Mutating a minibinder against a Liquorilactobacillus hydrocarbon binding protein

The target was the hydrocarbon binding protein from Liquorilactobacillus, possibly just one domain of it: MDVKLFHELLNNNEHTTLFGYALIRDALLPDLIGDNANILYWSGKKLAREFLLTTETDLPLFFKQANWGDLKKIKNDKKQQIFKLDGAIVTQRIKRTPKADFLLEAGFIAETIQNQRGFISETIIKDIDKRKNAVTFLNQLDPNDPIDPNLVPEQEPFHLTDTPQEESEKD

The starting design was this 70-residue minibinder: NDEFERLREERKLLRKATKILRKSNDEDSRREASELLIKFLKILNGDSDSEMSDEEEEFMVDIFFYLFLD

Computed backbone of the complex, before any changes:
Amino acid sequence: MDVKLFHELLNNNEHTTLFGYALIRDALLPDLIGDNANILYWSGKKLAREFLLTTETDLPLFFKQANWGDLKKIKNDKKQQIFKLDGAIVTQRIKRTPKADFLLEAGFIAETIQNQRGFISETIIKDIDKRKNAVTFLNQLDPNDPIDPNLVPEQEPFHLTDTPQEESEKD
Amino acid sequence: NDEFERLREERKLLRKATKILRKSNDEDSRREASELLIKFLKILNGDSDSEMSDEEEEFMVDIFFYLFLD
Repeated sequence: MDVKLFHELLNNNEHTTLFGYALIRDALLPDLIGDNANILYWSGKKLAREFLLTTETDLPLFFKQANWGDLKKIKNDKKQQIFKLDGAIVTQRIKRTPKADFLLEAGFIAETIQNQRGFISETIIKDIDKRKNAVTFLNQLDPNDPIDPNLVPEQEPFHLTDTPQEESEKD
Repeated sequence: NDEFERLREERKLLRKATKILRKSNDEDSRREASELLIKFLKILNGDSDSEMSDEEEEFMVDIFFYLFLD
């Protein structure tokens, strides 16, 4: 997939509706994969290898641009990171979709952190809080399992900050 | 912790299958990688759902090649 084609969609004032997003994410995609929803974790990792984020602050920015929600890192150490995800789309998915998963997001987080820190990492969904409409992710790094540098694909970083901001300010 | 160990096992199977297919795409290599991906799918589905037909397994392996092998 040529991810450069997605670069023009960043910071666009065009909006997808909540209905349109949910139709694809919570109706069509589950119908296509059937009972194999756990495959979405590995699909999220594939997506993170294609949309390579090299800066730690890029992860929340990507989530915002992708309409995945508001991601915040609430704990950060050498072996574990904890993220909280909330926001309007997360609230609607938790309230309206009884089997809403966040496996795609978990896989994307795991692979992104692995690429940034240089160690194998995995992410689990620790909690889905239906009262606060928030998801908690637990990322665990293995300090004894570094990434094999020979298996890291050569991918250009996906730059979230390459917007034409100076031209848009002239209006 | 059981969830992290499951994910670690799944990752090891995927990496092994990917490594085989990156070195060679002959019939023996594809068969070996397919056996690893079938094992991965059984872990992914919790082993309790192991009554997949041979056709269902082959279909899932083909989807897996498409999704996870660039």

All structures and effects on binding described here were computed, and none was measured.

1. The first step made two mutations in the starting design, L7K and N45Q. Leu7, in the binder's first helix, lay against the target's Tyr41 and Glu122, while Asn45, in the second helix, hydrogen-bonded to the target's Asn36. The pair was disfavored by the calculation, and the starting design remained the template, meaning the best design so far. The mutant could not be placed reliably on the target, so there were no new contacts to interpret. Lysine may have been a poor substitute for a greasy side chain beside a tyrosine ring, or the longer glutamine may have missed the hydrogen bond.

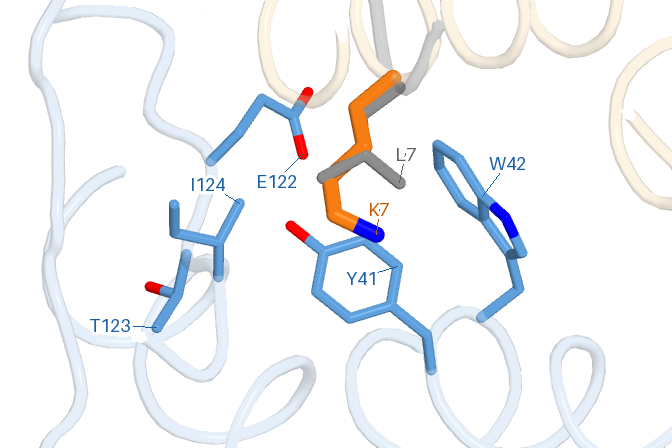
L7K is shown with the target's Tyr41, Trp42, Glu122, Thr123 and Ile124, with the old side chain in gray, the new one in orange and target residues in blue. The close-ups each come from a single predicted structure, whose polar contacts are dashed; a bond that most other predictions lack is treated as absent in the text.

2. Next came L14W and F68W. Both original residues, Leu14 in the first helix and Phe68 in the third, rested against the target's Trp42. The double mutant scored below the template and was dropped. Trp14 still reached the target tryptophan, but Trp68 had no consistent contact with the target. The space around Trp42 may have been too tight for two larger rings, although either mutation could have been responsible.

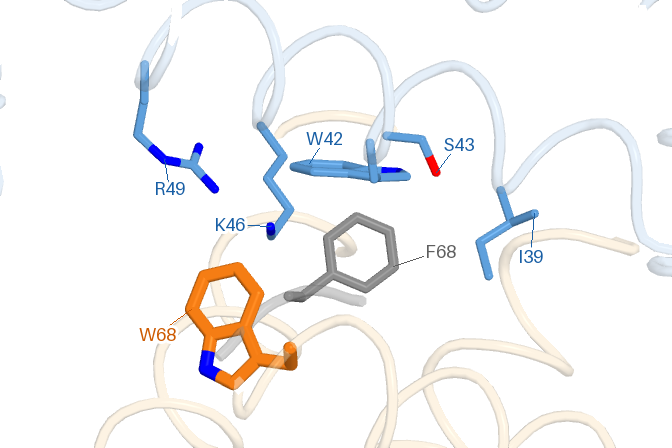
F68W is shown with the target's Ile39, Trp42, Ser43, Lys46 and Arg49.

3. R15D reversed the charge of a first-helix residue that had only grazed the target's Ile120 and Leu151. Predicted binding was stronger, and this design became the template. Asp15 settled against Leu151, and contacts appeared elsewhere along the helix: the binder's Arg8 hydrogen-bonded to the target's Gln140, Thr18 met Leu151, and Lys19 formed a salt bridge with the target's Asp148. Since aspartate is no natural partner for leucine, the benefit was probably indirect. Removing a long, positive side chain from a helix rich in arginine and lysine may have let its neighbors sit better on the target.

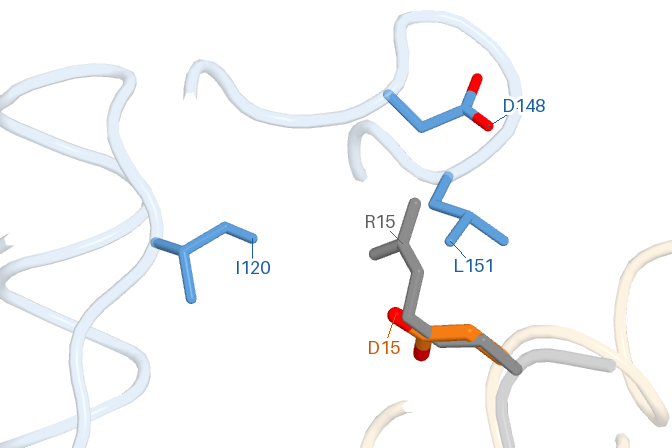
R15D is shown with the target's Ile120, Asp148 and Leu151.

4. R22Y replaced an arginine farther along the same helix, which donated a hydrogen bond to the backbone of the target's Asn150. The modelled interaction was essentially unchanged, so the template kept its arginine. Tyr22 only brushed Asn150 and made no such bond. That suggested the hydrogen bond contributed little by itself.

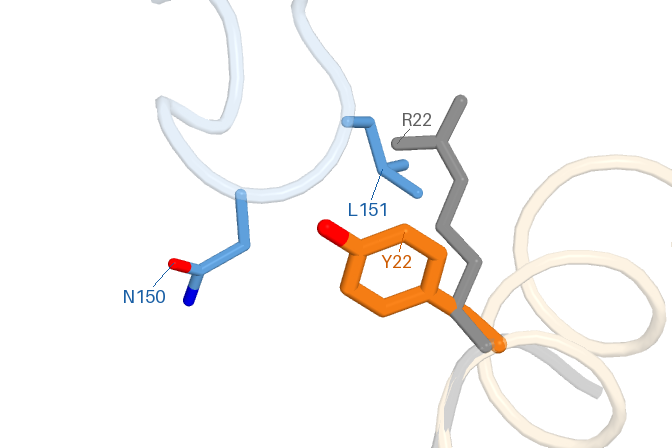
R22Y is shown with the target's Asn150 and Leu151.

5. This step combined R11W with N45M. The binder's Arg11 lay along the target's Trp42 and Ile120 and formed salt bridges with Glu122 and Asp145, whereas Asn45 by now had only a faint contact with the target's Asp35 and Asn36. Predicted binding was much weaker, and neither mutation was kept. Trp11 still touched Trp42 and Ile120 but could not make the salt bridges, and Met45 just skimmed Asn36. The binder's Arg8 gave up its bond to Gln140 and moved toward the target's Ile120, Glu122 and Asp142, while Asp15 and Thr18 came away from Leu151. Losing the charge at position 11 was the likelier cause, given how little Asn45 had been doing.

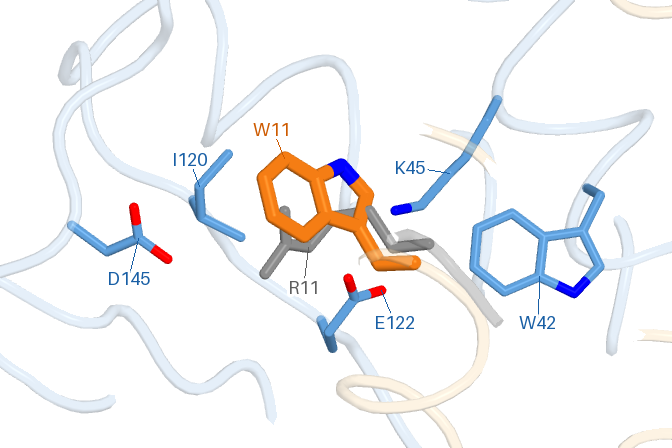
R11W is shown with the target's Trp42, Lys45, Ile120, Glu122 and Asp145.

6. R11W was then paired with R22L. In the template, Arg11 bridged the target's Glu122 and Asp145, and Arg22 bonded to the Asn150 backbone. This design fell far below the template in the calculation and was set aside. It had no trustworthy binding geometry to inspect. Because position 22 had already tolerated tyrosine, Trp11 was again the main suspect, though a cost from the leucine could not be excluded.

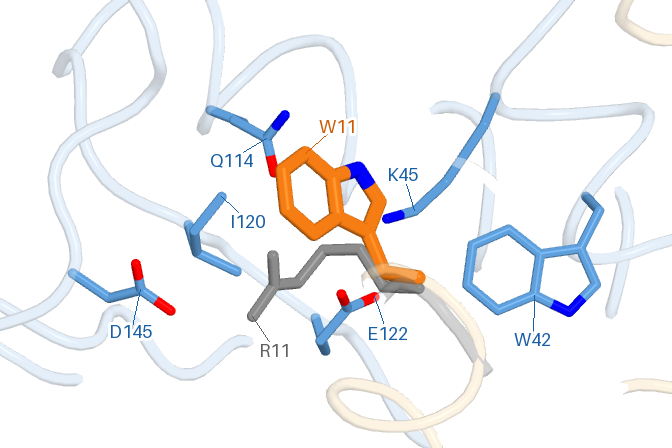
R11W is shown with the target's Trp42, Lys45, Gln114, Ile120, Glu122 and Asp145.

7. The mutations here were R22K and L67H. Arg22 had its hydrogen bond to the target's Asn150 backbone, and Leu67, near the end of the third helix, made a hydrogen bond through its own backbone to the target's Lys46. The modelled interaction got much stronger, and both mutations entered the template. Lys22 preserved the bond to Asn150, while His67 hydrogen-bonded to the target's Ser43 and leaned against Lys46. The binder's Phe40 also gained contact with the target's Ile39, and Phe64 with Asn36, although Phe68 lost touch with Lys46. Histidine plausibly suited this polar spot because its ring offers both a flat surface and hydrogen-bonding nitrogens. The two mutations were not tested separately, however, so the credit belonged to the pair.

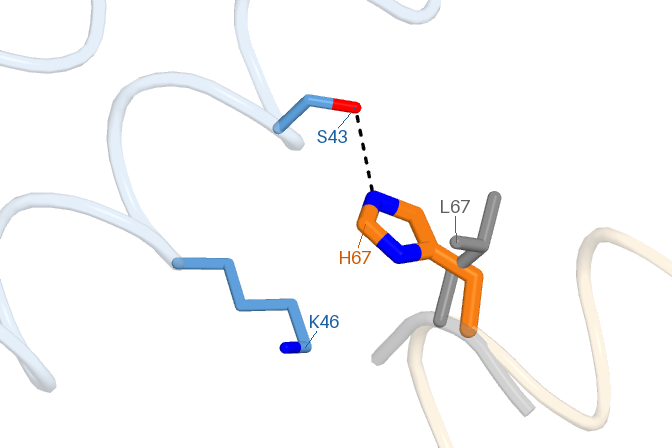
L67H is shown with the target's Ser43 and Lys46.

8. R11H and F40Y were made together. Arg11 still held its salt bridges to the target's Glu122 and Asp145, and Phe40, in the second helix, sat against the target's Ile39 and Trp42. The calculation strongly disfavored the combination, leaving the template as it was. His11 touched Ile120 and hydrogen-bonded to Glu122, but it lacked the salt bridges, and Tyr40 made no lasting contact. The binder's Glu10 also lost its hydrogen bond and contact with Trp42, and Leu44 separated from Ile39. Histidine, being short and mostly neutral, was probably a poor stand-in for arginine, and the tyrosine hydroxyl may have been unwelcome on a hydrophobic patch.

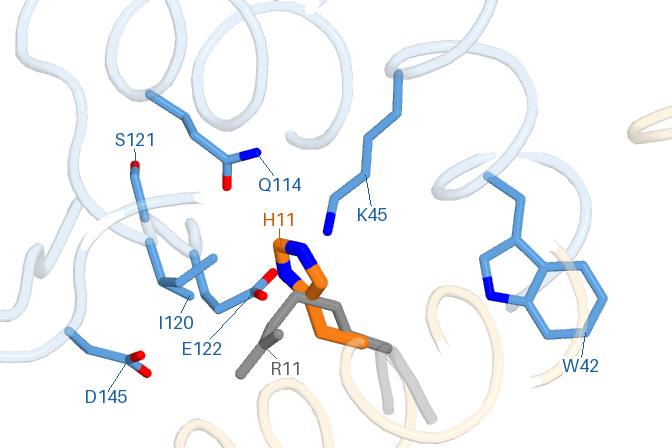
R11H is shown with the target's Trp42, Lys45, Gln114, Ile120, Ser121, Glu122 and Asp145.

9. The next step joined E51T with F64W. Glu51, in a binder loop, was close to the like-charged Asp35 of the target, and Phe64, in the third helix, contacted the target's Asn36 and Ile39. The result scored about level with the template and was not carried forward. Thr51 had no stable contact, and Trp64 lay against the target's Ile33 and Ile39, while the binder's Phe40 lost its contact with Ile39. Any benefit from removing the repulsion or enlarging the ring may have been small, or offset by that loss.

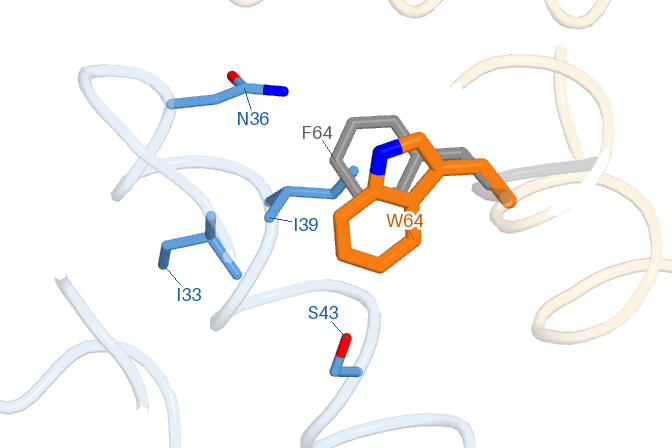
F64W is shown with the target's Ile33, Asn36, Ile39 and Ser43.

10. F4S and T18I both altered the first helix. Phe4 rested on the target's strands, among Glu122, Thr123, Ile124, Leu138 and Gln140, and Thr18 touched the target's Leu151. Together they were expected to hurt binding badly, and both were discarded. No dependable arrangement of the complex emerged. Serine is far too small to cover the surface that phenylalanine had covered, which made F4S the more plausible cause, but this step did not isolate it.

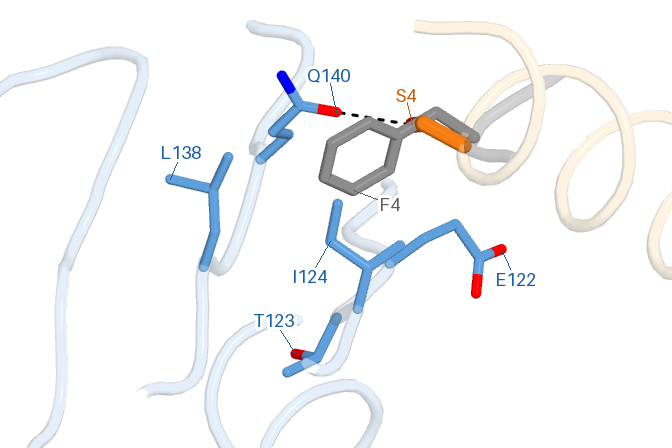
F4S is shown with the target's Glu122, Thr123, Ile124, Leu138 and Gln140.

11. This step introduced T18R and M60F. Thr18 was in contact with the target's Leu151, and Met60, in the third helix, with the target's Ile33. The calculation favored the pair, which became part of the template. Arg18 kept the Leu151 contact and extended to the target's Arg49, despite their shared positive charge, and Phe60 took over the contact with Ile33. The binder's Lys22 also came to lie against Asn150 and gained a salt bridge to the target's Glu154. That bridge, the longer reach of arginine or a firmer fit of the ring on Ile33 could each have contributed, and the effects of the two mutations could not be separated.

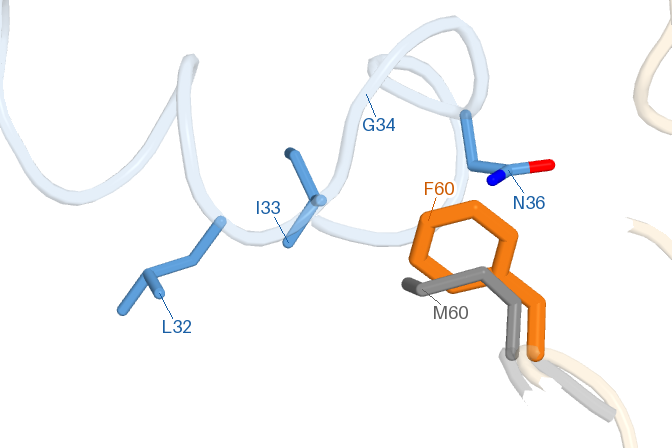
M60F is shown with the target's Leu32, Ile33, Gly34 and Asn36.

12. R11F was tested alone, replacing the arginine that lay along the target's Trp42 and Ile120 and paired with Glu122 and Asp145. The modelled interaction got much weaker, so Arg11 stayed. Phe11 contacted the target's Tyr41 and Trp42 but offered nothing to the acidic residues. The binder's Arg8 reached Ile120 and formed a salt bridge with Asp145, which evidently did not compensate. This step isolated position 11 and agreed with the tryptophan and histidine results: the site appeared to need a long, positive side chain, and aromatic contact was no substitute.

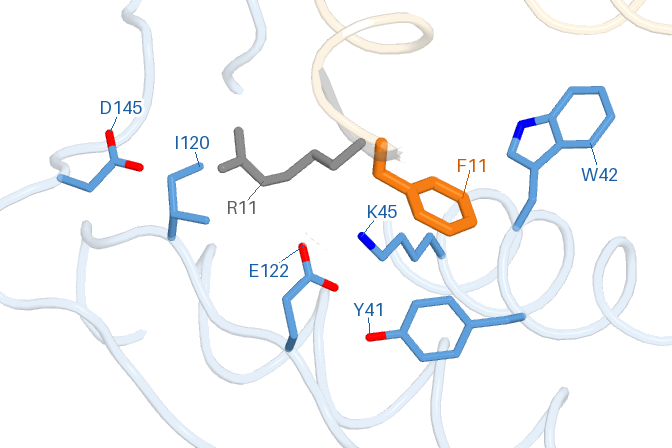
R11F is shown with the target's Tyr41, Trp42, Lys45, Ile120, Glu122 and Asp145.

13. E3Q removed the charge from a residue at the start of the first helix that touched the target's Ile124. Predicted binding hardly moved, and the template was retained. Gln3 made the same contact, which probably depended on the similar shape of the two side chains rather than on charge.

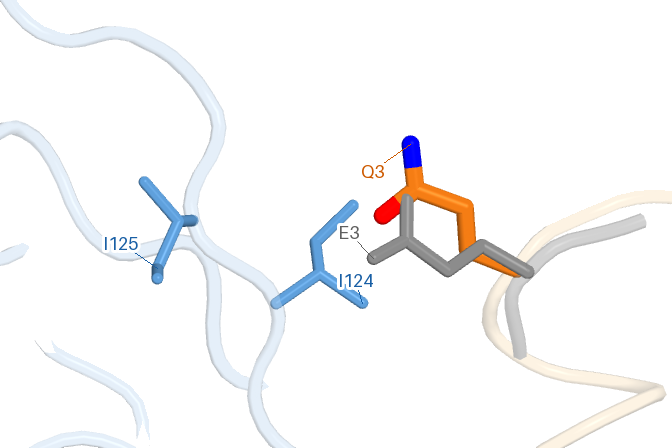
E3Q is shown with the target's Ile124 and Ile125.

14. I63L changed a third-helix residue that had no persistent contact with the target. The calculation showed no clear preference, so Ile63 remained. Leu63 came just within reach of the target's Leu32, apparently too lightly to matter.

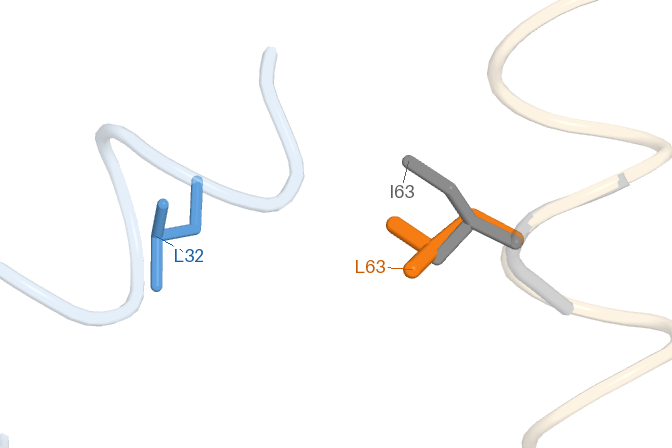
I63L is shown with the target's Leu32.

15. E3Q was also tried with F59Y. Glu3 lay against the target's Ile124, while Phe59, in the third helix, did not reliably touch the target. This design scored about the same as the template and did not replace it. Gln3 again met Ile124, and Tyr59 stayed out of steady contact. As E3Q alone had been neutral, the added hydroxyl seemed to matter little too.

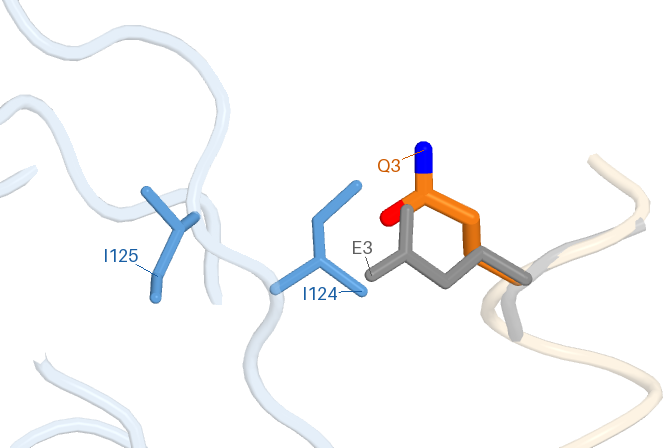
E3Q, here combined with F59Y, is shown with the target's Ile124 and Ile125.

The best design overall came from step 11 and carried R15D, T18R, R22K, M60F and L67H. It scored far above the starting design, and its interface was predicted with confidence.

Its sequence was: NDEFERLREERKLLDKARKILKKSNDEDSRREASELLIKFLKILNGDSDSEMSDEEEEFFVDIFFYHFLD

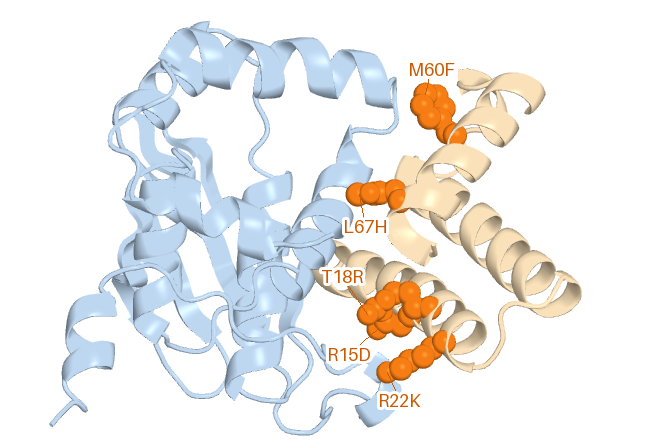
The whole final complex is shown with the target in pale blue, the binder in pale orange and the side chains that differ from the start as orange spheres.

For this target, the predictions most clearly favored arginine at binder position 11, lying along the target's Trp42 and Ile120 and pairing with Glu122 and Asp145. With less certainty, since the evidence came from paired mutations, they favored keeping the surrounding hydrophobic residues: Phe4 on the target's strands, Leu7 beside Tyr41, and Leu14, Phe40 and Phe68 around Trp42.

The predicted gains came from the edges of that core. Along the first helix, the calculation preferred aspartate to arginine at position 15 near the target's Leu151, with Lys19 then reaching Asp148. It also favored lysine at 22 together with a hydrogen-bonding histidine at 67 beside the target's Ser43, and arginine at 18 together with phenylalanine at 60 against the target's Ile33. Positions 3, 51, 59, 63 and 64 appeared to tolerate the substitutions tried without offering a gain. Above all, the predictions argued against replacing Arg11 with a ring, and they also disfavored designs that shrank Phe4, put a charge at position 7, or added bulk or a hydroxyl around the target's Trp42.